Scientist: The target is a PPC domain-containing protein from Desulfovibrionaceae, with this sequence: MSKTIMQRLRKGEDLVAELGRVCRENGITRGSIQVIGAMEQARLGYYHQDARKYETHAIDHHVEILAGIGNVSLLDGETFVHLHLTLSDAACQCLGGHAMEGNIIFAAEAIITEIPGEALNRVFDEPTGLKLWG

The starting minibinder is: MSTLERFFEAARNGDREAARAYVLELAKSAEDLEALFERAIEVKGDEELRRRLDQYFVVLQDGDAYGLYDWSEEAKAAIRAGLRAFYSQ

This is the structural model for those sequences.
């Protein structure tokens, strides 16, 4: 029977690291992730498809997490959190991207739903240059 | 003090920017990464420090997964093995 975890994340911690922690503590290696809340700062990635490189954008002010949507799977046998964020600033203007390391939680509430099945391992995908489910 | 010792001191003190910089320096060699993970496993009884290490291991995992840095294949292999060993506890 699959499980769904509803968990408040800890202020001051890294968002991706905290989601990974919750997944590991609950034995979830395959599942969906939803998170909302607020952060002290954000780090968003954008993949330049022609260059096959990520650019990281620093947001050094407080933000709302309007939507955090992602999954957990495996990369080389280890828990891997893949998360995209839609954020807003104090004027409620929106921006978003891939959640890198460096998103620091002010307050966050996560729902993580286990989805049973064969292990989803990320492997290099030549057409995209990304590590995707194999 | 070695870079390895400076990393753990910065992590214990919550100096995120310094600890991040040191872990990226350690990632320049597989030998330093092996020492990092060996020491990290040794300190598992310090639960607060062990918890704080997660974010720097995300730095390493992201760098490998997304190709953010010019790391050797040996260093990337050391990251993958180290993460597996650390979290298999």
């Amino acid at each position: 029977m699959s499980k769904t975890i509803m968990q408040r994340l800890r202020k001051g911690e890294d968002l991706v690291a905290e989601l990974g922690r919750v997944c590991r503590e609950n034995g979830i290696t395959r599942g969906s992730i939803q998170v909302i809340g607020a952060m002290e700062q954000a780090r968003l990635g954008y993949y330049h498809q022609d260059a096959r490189k990520y650019e990281t954008h620093a947001i050094d002010h407080h933000v709302e997490i309007l939507a955090g949507i992602g999954n957990v799977s495996l990369l080389d046998g280890e828990t891997f959190v893949h998360l995209h964020l839609t954020l807003s600033d104090a004027a409620c203007q929106c921006l978003g991207g891939h959640a890198m390391e460096g998103n620091i939680i002010f307050a966050a509430e996560a729902i993580i739903t286990e989805i049973p099945g064969e292990a989803l391992n990320r492997v290099f995908d030549e057409p995209t240059g990304l590590k995707l489910w194999g | 003090m070695s870079t390895l010792e400076r990393f753990f001191e910065a992590a214990r003190n919550g100096d995120r920017e310094a600890a991040r910089a040191y872990v990226l320096e350690l990632a320049k060699s597989a030998e330093d990464l092996e020492a990092l993970f060996e020491r990290a496993i040794e300190v598992k009884g310090d639960e607060e420090l062990r918890r704080r290490l997660d974010q720097y291991f995300v730095v390493l995992q992201d760098g490998d997964a997304y190709g953010l840095y010019d790391w050797s294949e040996e260093a990337k292999a050391a990251i993958r093995a180290g993460l597996r060993a650390f979290y298999s506890q």

Colleague: All structures and effects on binding here are computed by a model, not measured.

Scientist: What does Q61F, in the binder's fourth helix, do?

Colleague: It is predicted to weaken binding. Glutamine hydrogen-bonds to the backbone of target T79 and rests against target F80. Phenylalanine keeps F80 and reaches the target's L75 and E78, but it cannot make that hydrogen bond, and binder V58 loses contact with target E101. The ring may be too bulky here. The starting design remains our template, the best design so far.

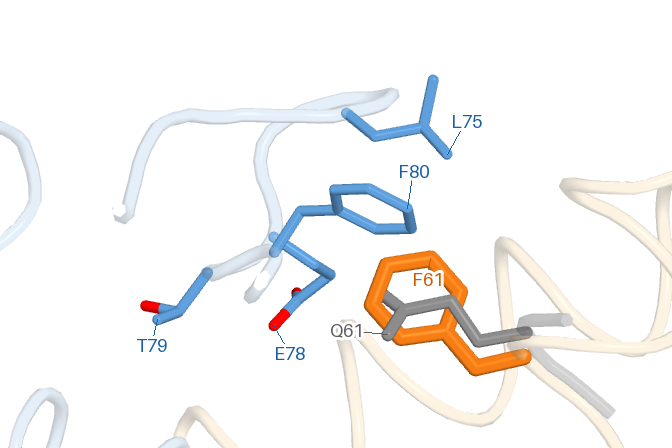
Q61F is shown with the old side chain gray, the new one orange, and target L75, E78, T79 and F80 blue. Here and below, any dashes link polar atoms that lie close in one sampled model; a bond that most other predictions lack is treated as absent in the text.

Scientist: And L83Y, in helix 5?

Colleague: That variant scores below the template. Leucine only grazes target E78, whereas tyrosine lies against it. Binder R84 also gains contact with E78, but binder Y87 loses it, and binder R50 comes near the like-charged target R24. The rearrangement seems to cost more than it gains.

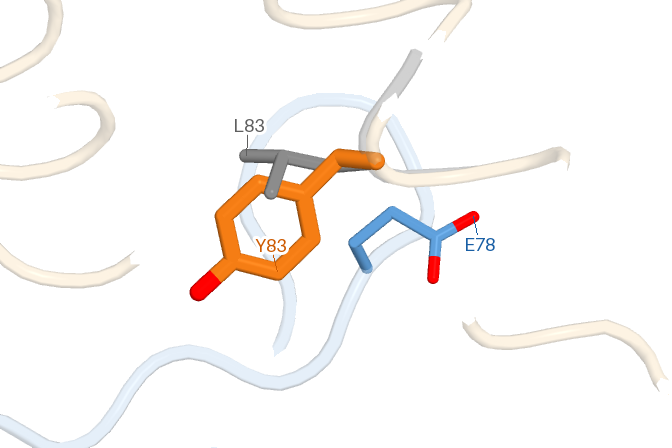
L83Y is shown beside target E78.

Scientist: What about R16L, in helix 2?

Colleague: It is computed to be unfavorable. Arginine donates a hydrogen bond to the backbone of target G12 and leans on target I104. Leucine, shorter and without a side-chain donor, makes no lasting contact with the target. Binder V58 and Y87 also lose touch with target E101 and E78, respectively.

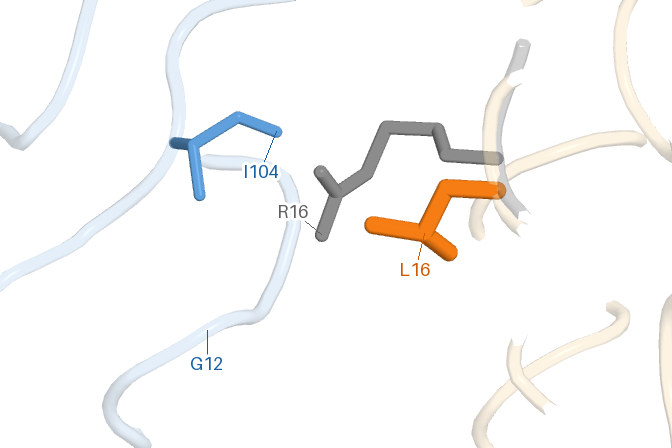
R16L is shown with target G12 and I104.

Scientist: What if the charge is reversed, with R16E?

Colleague: That is predicted to weaken binding greatly. The binder can no longer be placed reliably, so there are no new contacts to read. Glutamate cannot donate arginine's hydrogen bond to target G12, and it may be repelled by the target's neighboring E13 and D14.

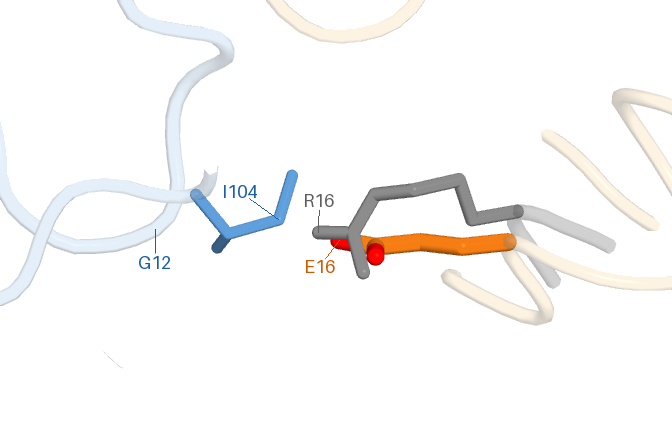
R16E appears alongside target G12 and I104.

Scientist: And R16K, which keeps the charge?

Colleague: It too scores below the template. Lysine preserves the bond to target G12 but gives up the contact with target I104. Together, these variants suggest that charge and a hydrogen bond are not enough, and that arginine's longer reach and flat end matter as well.

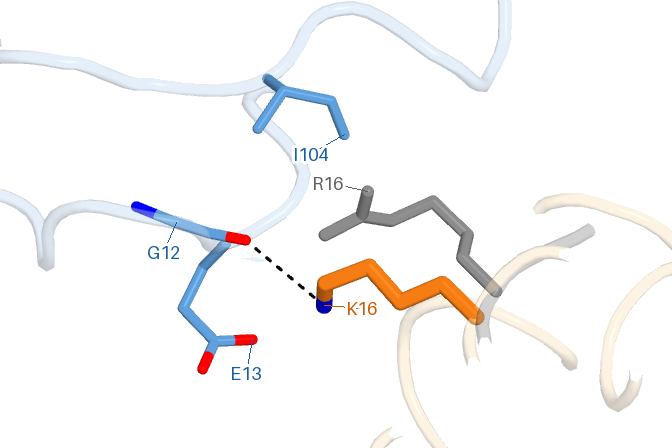
R16K is drawn with target G12, E13 and I104.

Scientist: Back in helix 4, how does Q61V fare?

Colleague: It scores about level with the template, so Q61 stays. Valine still touches target F80 but drops the backbone bond to target T79. Elsewhere, binder R16 and D54 form salt bridges with target E13 and R24, respectively, while binder Y66 loses target M100. These shifts may cancel, and they suggest that the missing hydrogen bond alone doesn't explain the phenylalanine result.

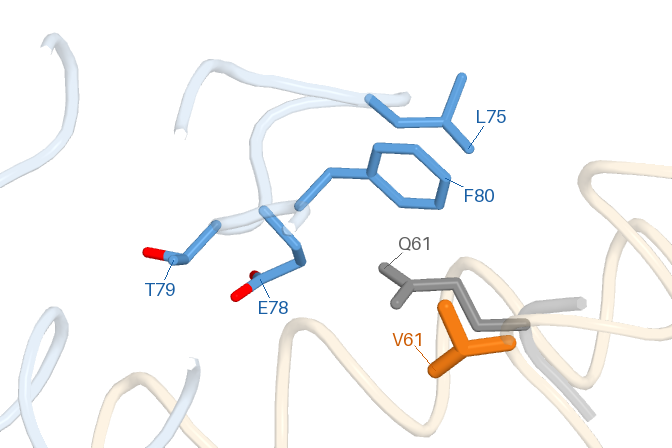
Q61V is shown among target L75, E78, T79 and F80.

Scientist: What happens one turn along, with A65L?

Colleague: The edit is predicted to be harmless, but it brings no gain and is not kept. Alanine touches target F80, and leucine extends to the target's L75 and K131 too. Among other shifts, however, binder Q61 loses its bond to target T79, and binder Y66 loses F80. The larger side chain apparently gains ground at its neighbors' expense.

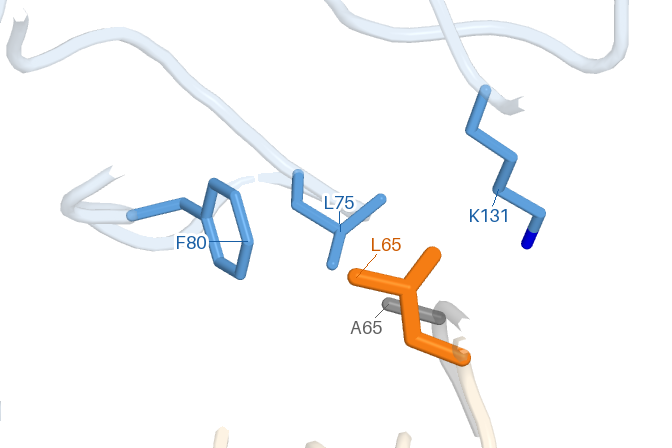
A65L is shown with target L75, F80 and K131.

Scientist: How about R20N, in helix 2?

Colleague: It is computed to be strongly unfavorable. Arginine lies along target E101 and forms a salt bridge with it. Asparagine is short and neutral, and scarcely reaches that glutamate, so the lost charge pair is the likely cause.

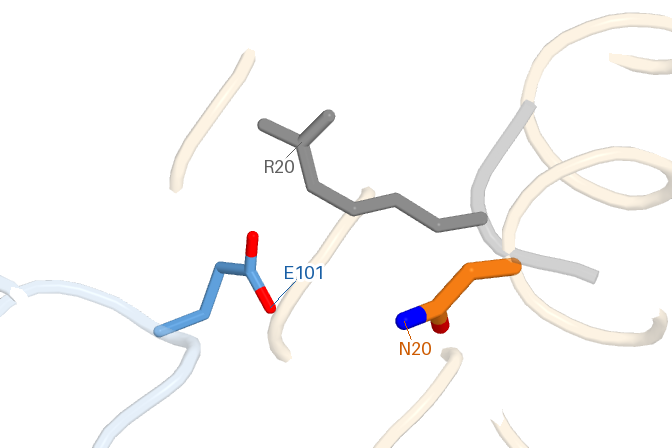
R20N is drawn next to target E101.

Scientist: What does Q55M do in helix 4?

Colleague: It is predicted to strengthen binding, and this variant becomes the template. Glutamine contacts target D14, while methionine lies across both E13 and D14. Its flexible, nonpolar chain may fit well against the carbon portions of those acidic residues. The gain comes even though binder R51 loses its salt bridge to E13 and its close fit against target R10.

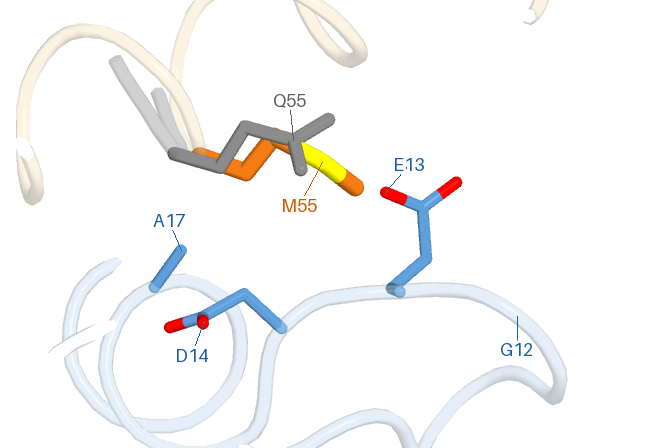
Q55M is shown with target G12, E13, D14 and A17.

Scientist: And Y66I, toward the end of that helix?

Colleague: It scores far below the new template, and no dependable bound arrangement emerges. Tyrosine nestles among the target's Y54, F80, H98 and M100 and hydrogen-bonds to H98. Isoleucine has neither the ring nor the hydroxyl, so hydrophobicity alone seems insufficient for this largely aromatic patch.

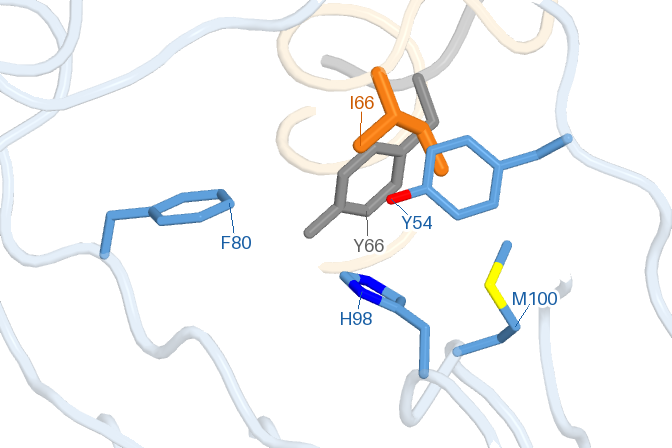
Y66I is shown amid target Y54, F80, H98 and M100.

Scientist: Returning to helix 2, what about R20K?

Colleague: The edit is predicted to be harmful. Lysine keeps the salt bridge to target E101 and sits against it, while binder D62 loses its snug contact with that residue. Binder R51 regains its earlier contacts, so the picture doesn't clearly explain the drop. With the asparagine result, it suggests that positive charge helps here and that arginine presents it best.

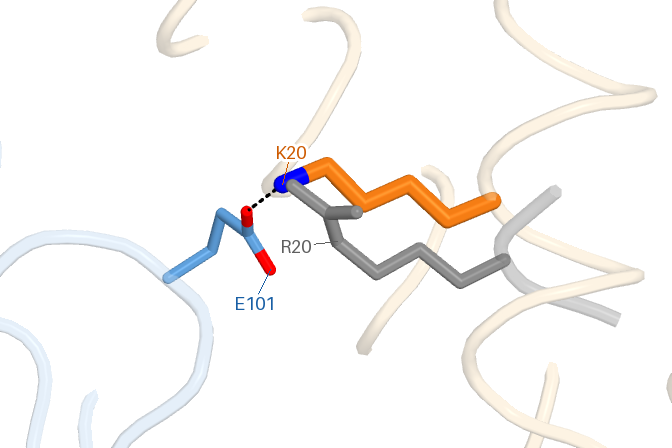
R20K appears beside target E101.

Scientist: What is the result of V59D, in helix 4?

Colleague: It is predicted to weaken binding sharply, leaving the binder's placement uncertain. Valine rests against target E101. Aspartate would put a negative charge beside that glutamate, so repulsion and the cost of burying a charge are plausible reasons.

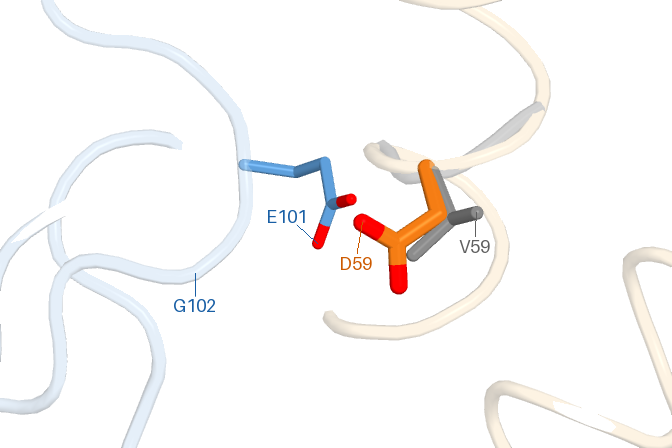
The V59D variant is laid onto the template's pose, with target E101 and G102 drawn.

Scientist: And L68F, in the loop after helix 4?

Colleague: That variant scores far below the template. Leucine just brushes the target's Y54, T56 and M100, and phenylalanine makes fuller contact with Y54 and M100. Those contacts don't account for the loss. The loop might accommodate the ring poorly, but that is a guess.

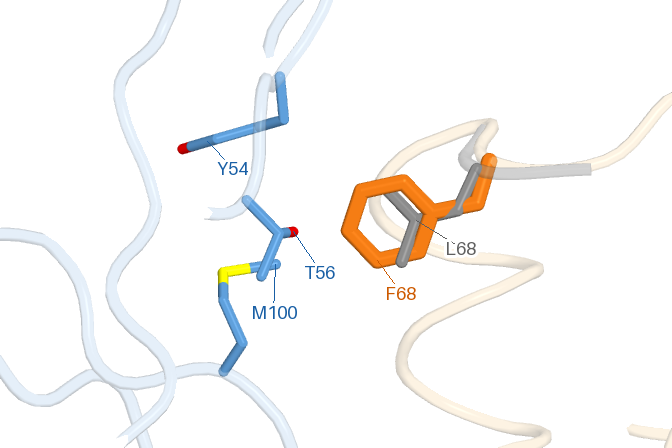
L68F is shown with target Y54, T56 and M100.

Scientist: How does R51S, early in helix 4, compare?

Colleague: It is computed to be roughly neutral, and the template keeps R51. Arginine sits near target R10, another positive charge, whereas serine hydrogen-bonds to it. That looks like a good exchange, so perhaps this spot contributes little either way.

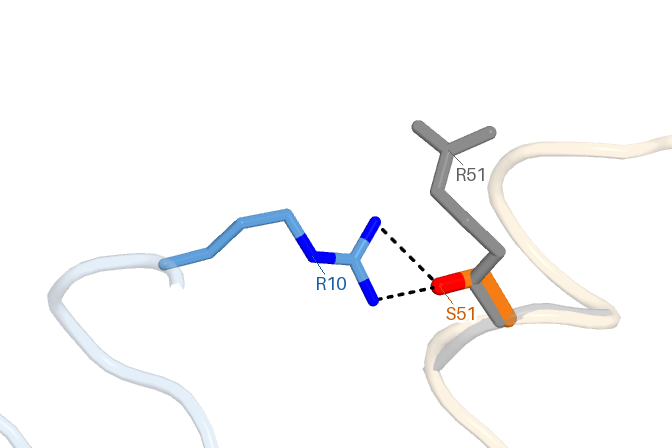
R51S is drawn beside target R10.

Scientist: What about D64Y, farther along the same helix?

Colleague: It is predicted to be helpful, and it joins Q55M in the template. Aspartate sits close to target D76, acid against acid. Tyrosine instead hydrogen-bonds to D76, lies against target L75, and makes a backbone-mediated hydrogen bond with target K131. Relieving the repulsion and adding these contacts probably outweighs the losses, which include the salt bridge from binder R80 to D76 and the contact of binder Y66 with target M100.

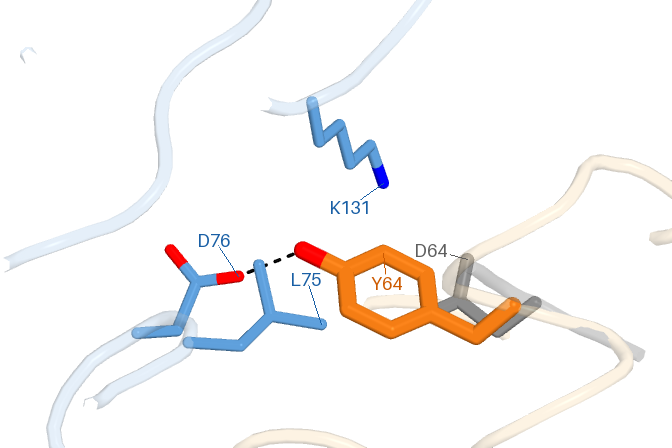
D64Y is shown with target L75, D76 and K131.

Scientist: And D62Q, also in helix 4?

Colleague: It scores above the template and is carried forward. Aspartate touches target E101 and hydrogen-bonds to its backbone. Glutamine keeps that bond, adds another to the backbone of target A99, and settles against target M100. Its amide can both donate and accept hydrogen bonds, which likely suits this stretch of backbone, and it removes a negative charge near E101. Binder Y66 regains M100, although binder Y64 loses its bond to target K131.

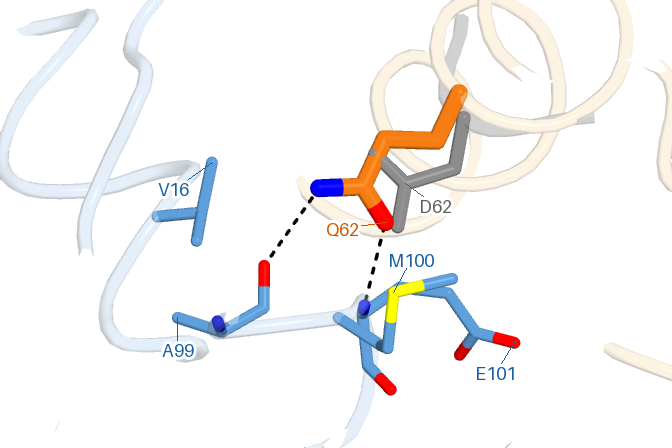
D62Q is shown with target V16, A99, M100 and E101.

Scientist: Which design is best overall?

Colleague: The Q55M/D62Q/D64Y variant, which scores far above the start and has a confidently predicted interface. Its sequence is: MSTLERFFEAARNGDREAARAYVLELAKSAEDLEALFERAIEVKGDEELRRRLDMYFVVLQQGYAYGLYDWSEEAKAAIRAGLRAFYSQ

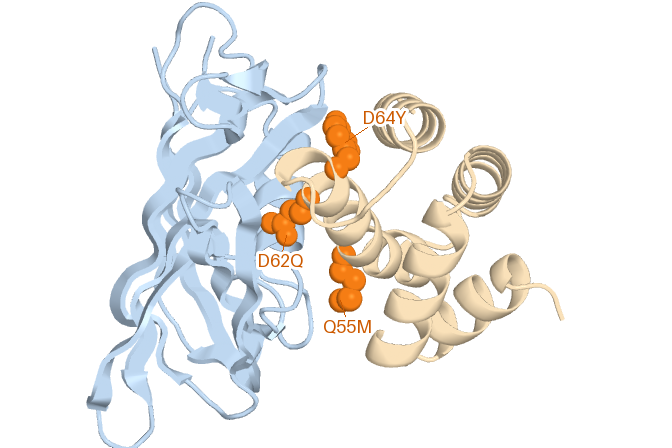
The whole final complex is shown with the target pale blue, the binder pale orange, and the Q55M/D62Q/D64Y side chains as orange spheres.

Scientist: So what does this target want from a binder?

Colleague: The predictions favor an interface centered on binder helix 4, with Y66 in the patch formed by target Y54, F80, H98 and M100. Around it, they favor uncharged side chains facing the target's acids: methionine at 55 against D14, valine at 59 against E101, glutamine at 62 bonding to the backbone of A99 and E101, and tyrosine at 64 meeting L75 and D76. On helix 2 they favor arginine at both 16 and 20, reaching target I104 and E101, and even lysine falls short. Binder positions 51, 61 and 65 tolerate some change.

They disfavor acidic side chains near the target's E13, D76 and E101, the replacement of binder Y66 with isoleucine, and the aromatic rings tried at binder positions 61, 68 and 83, where closer contact still comes with weaker predicted binding.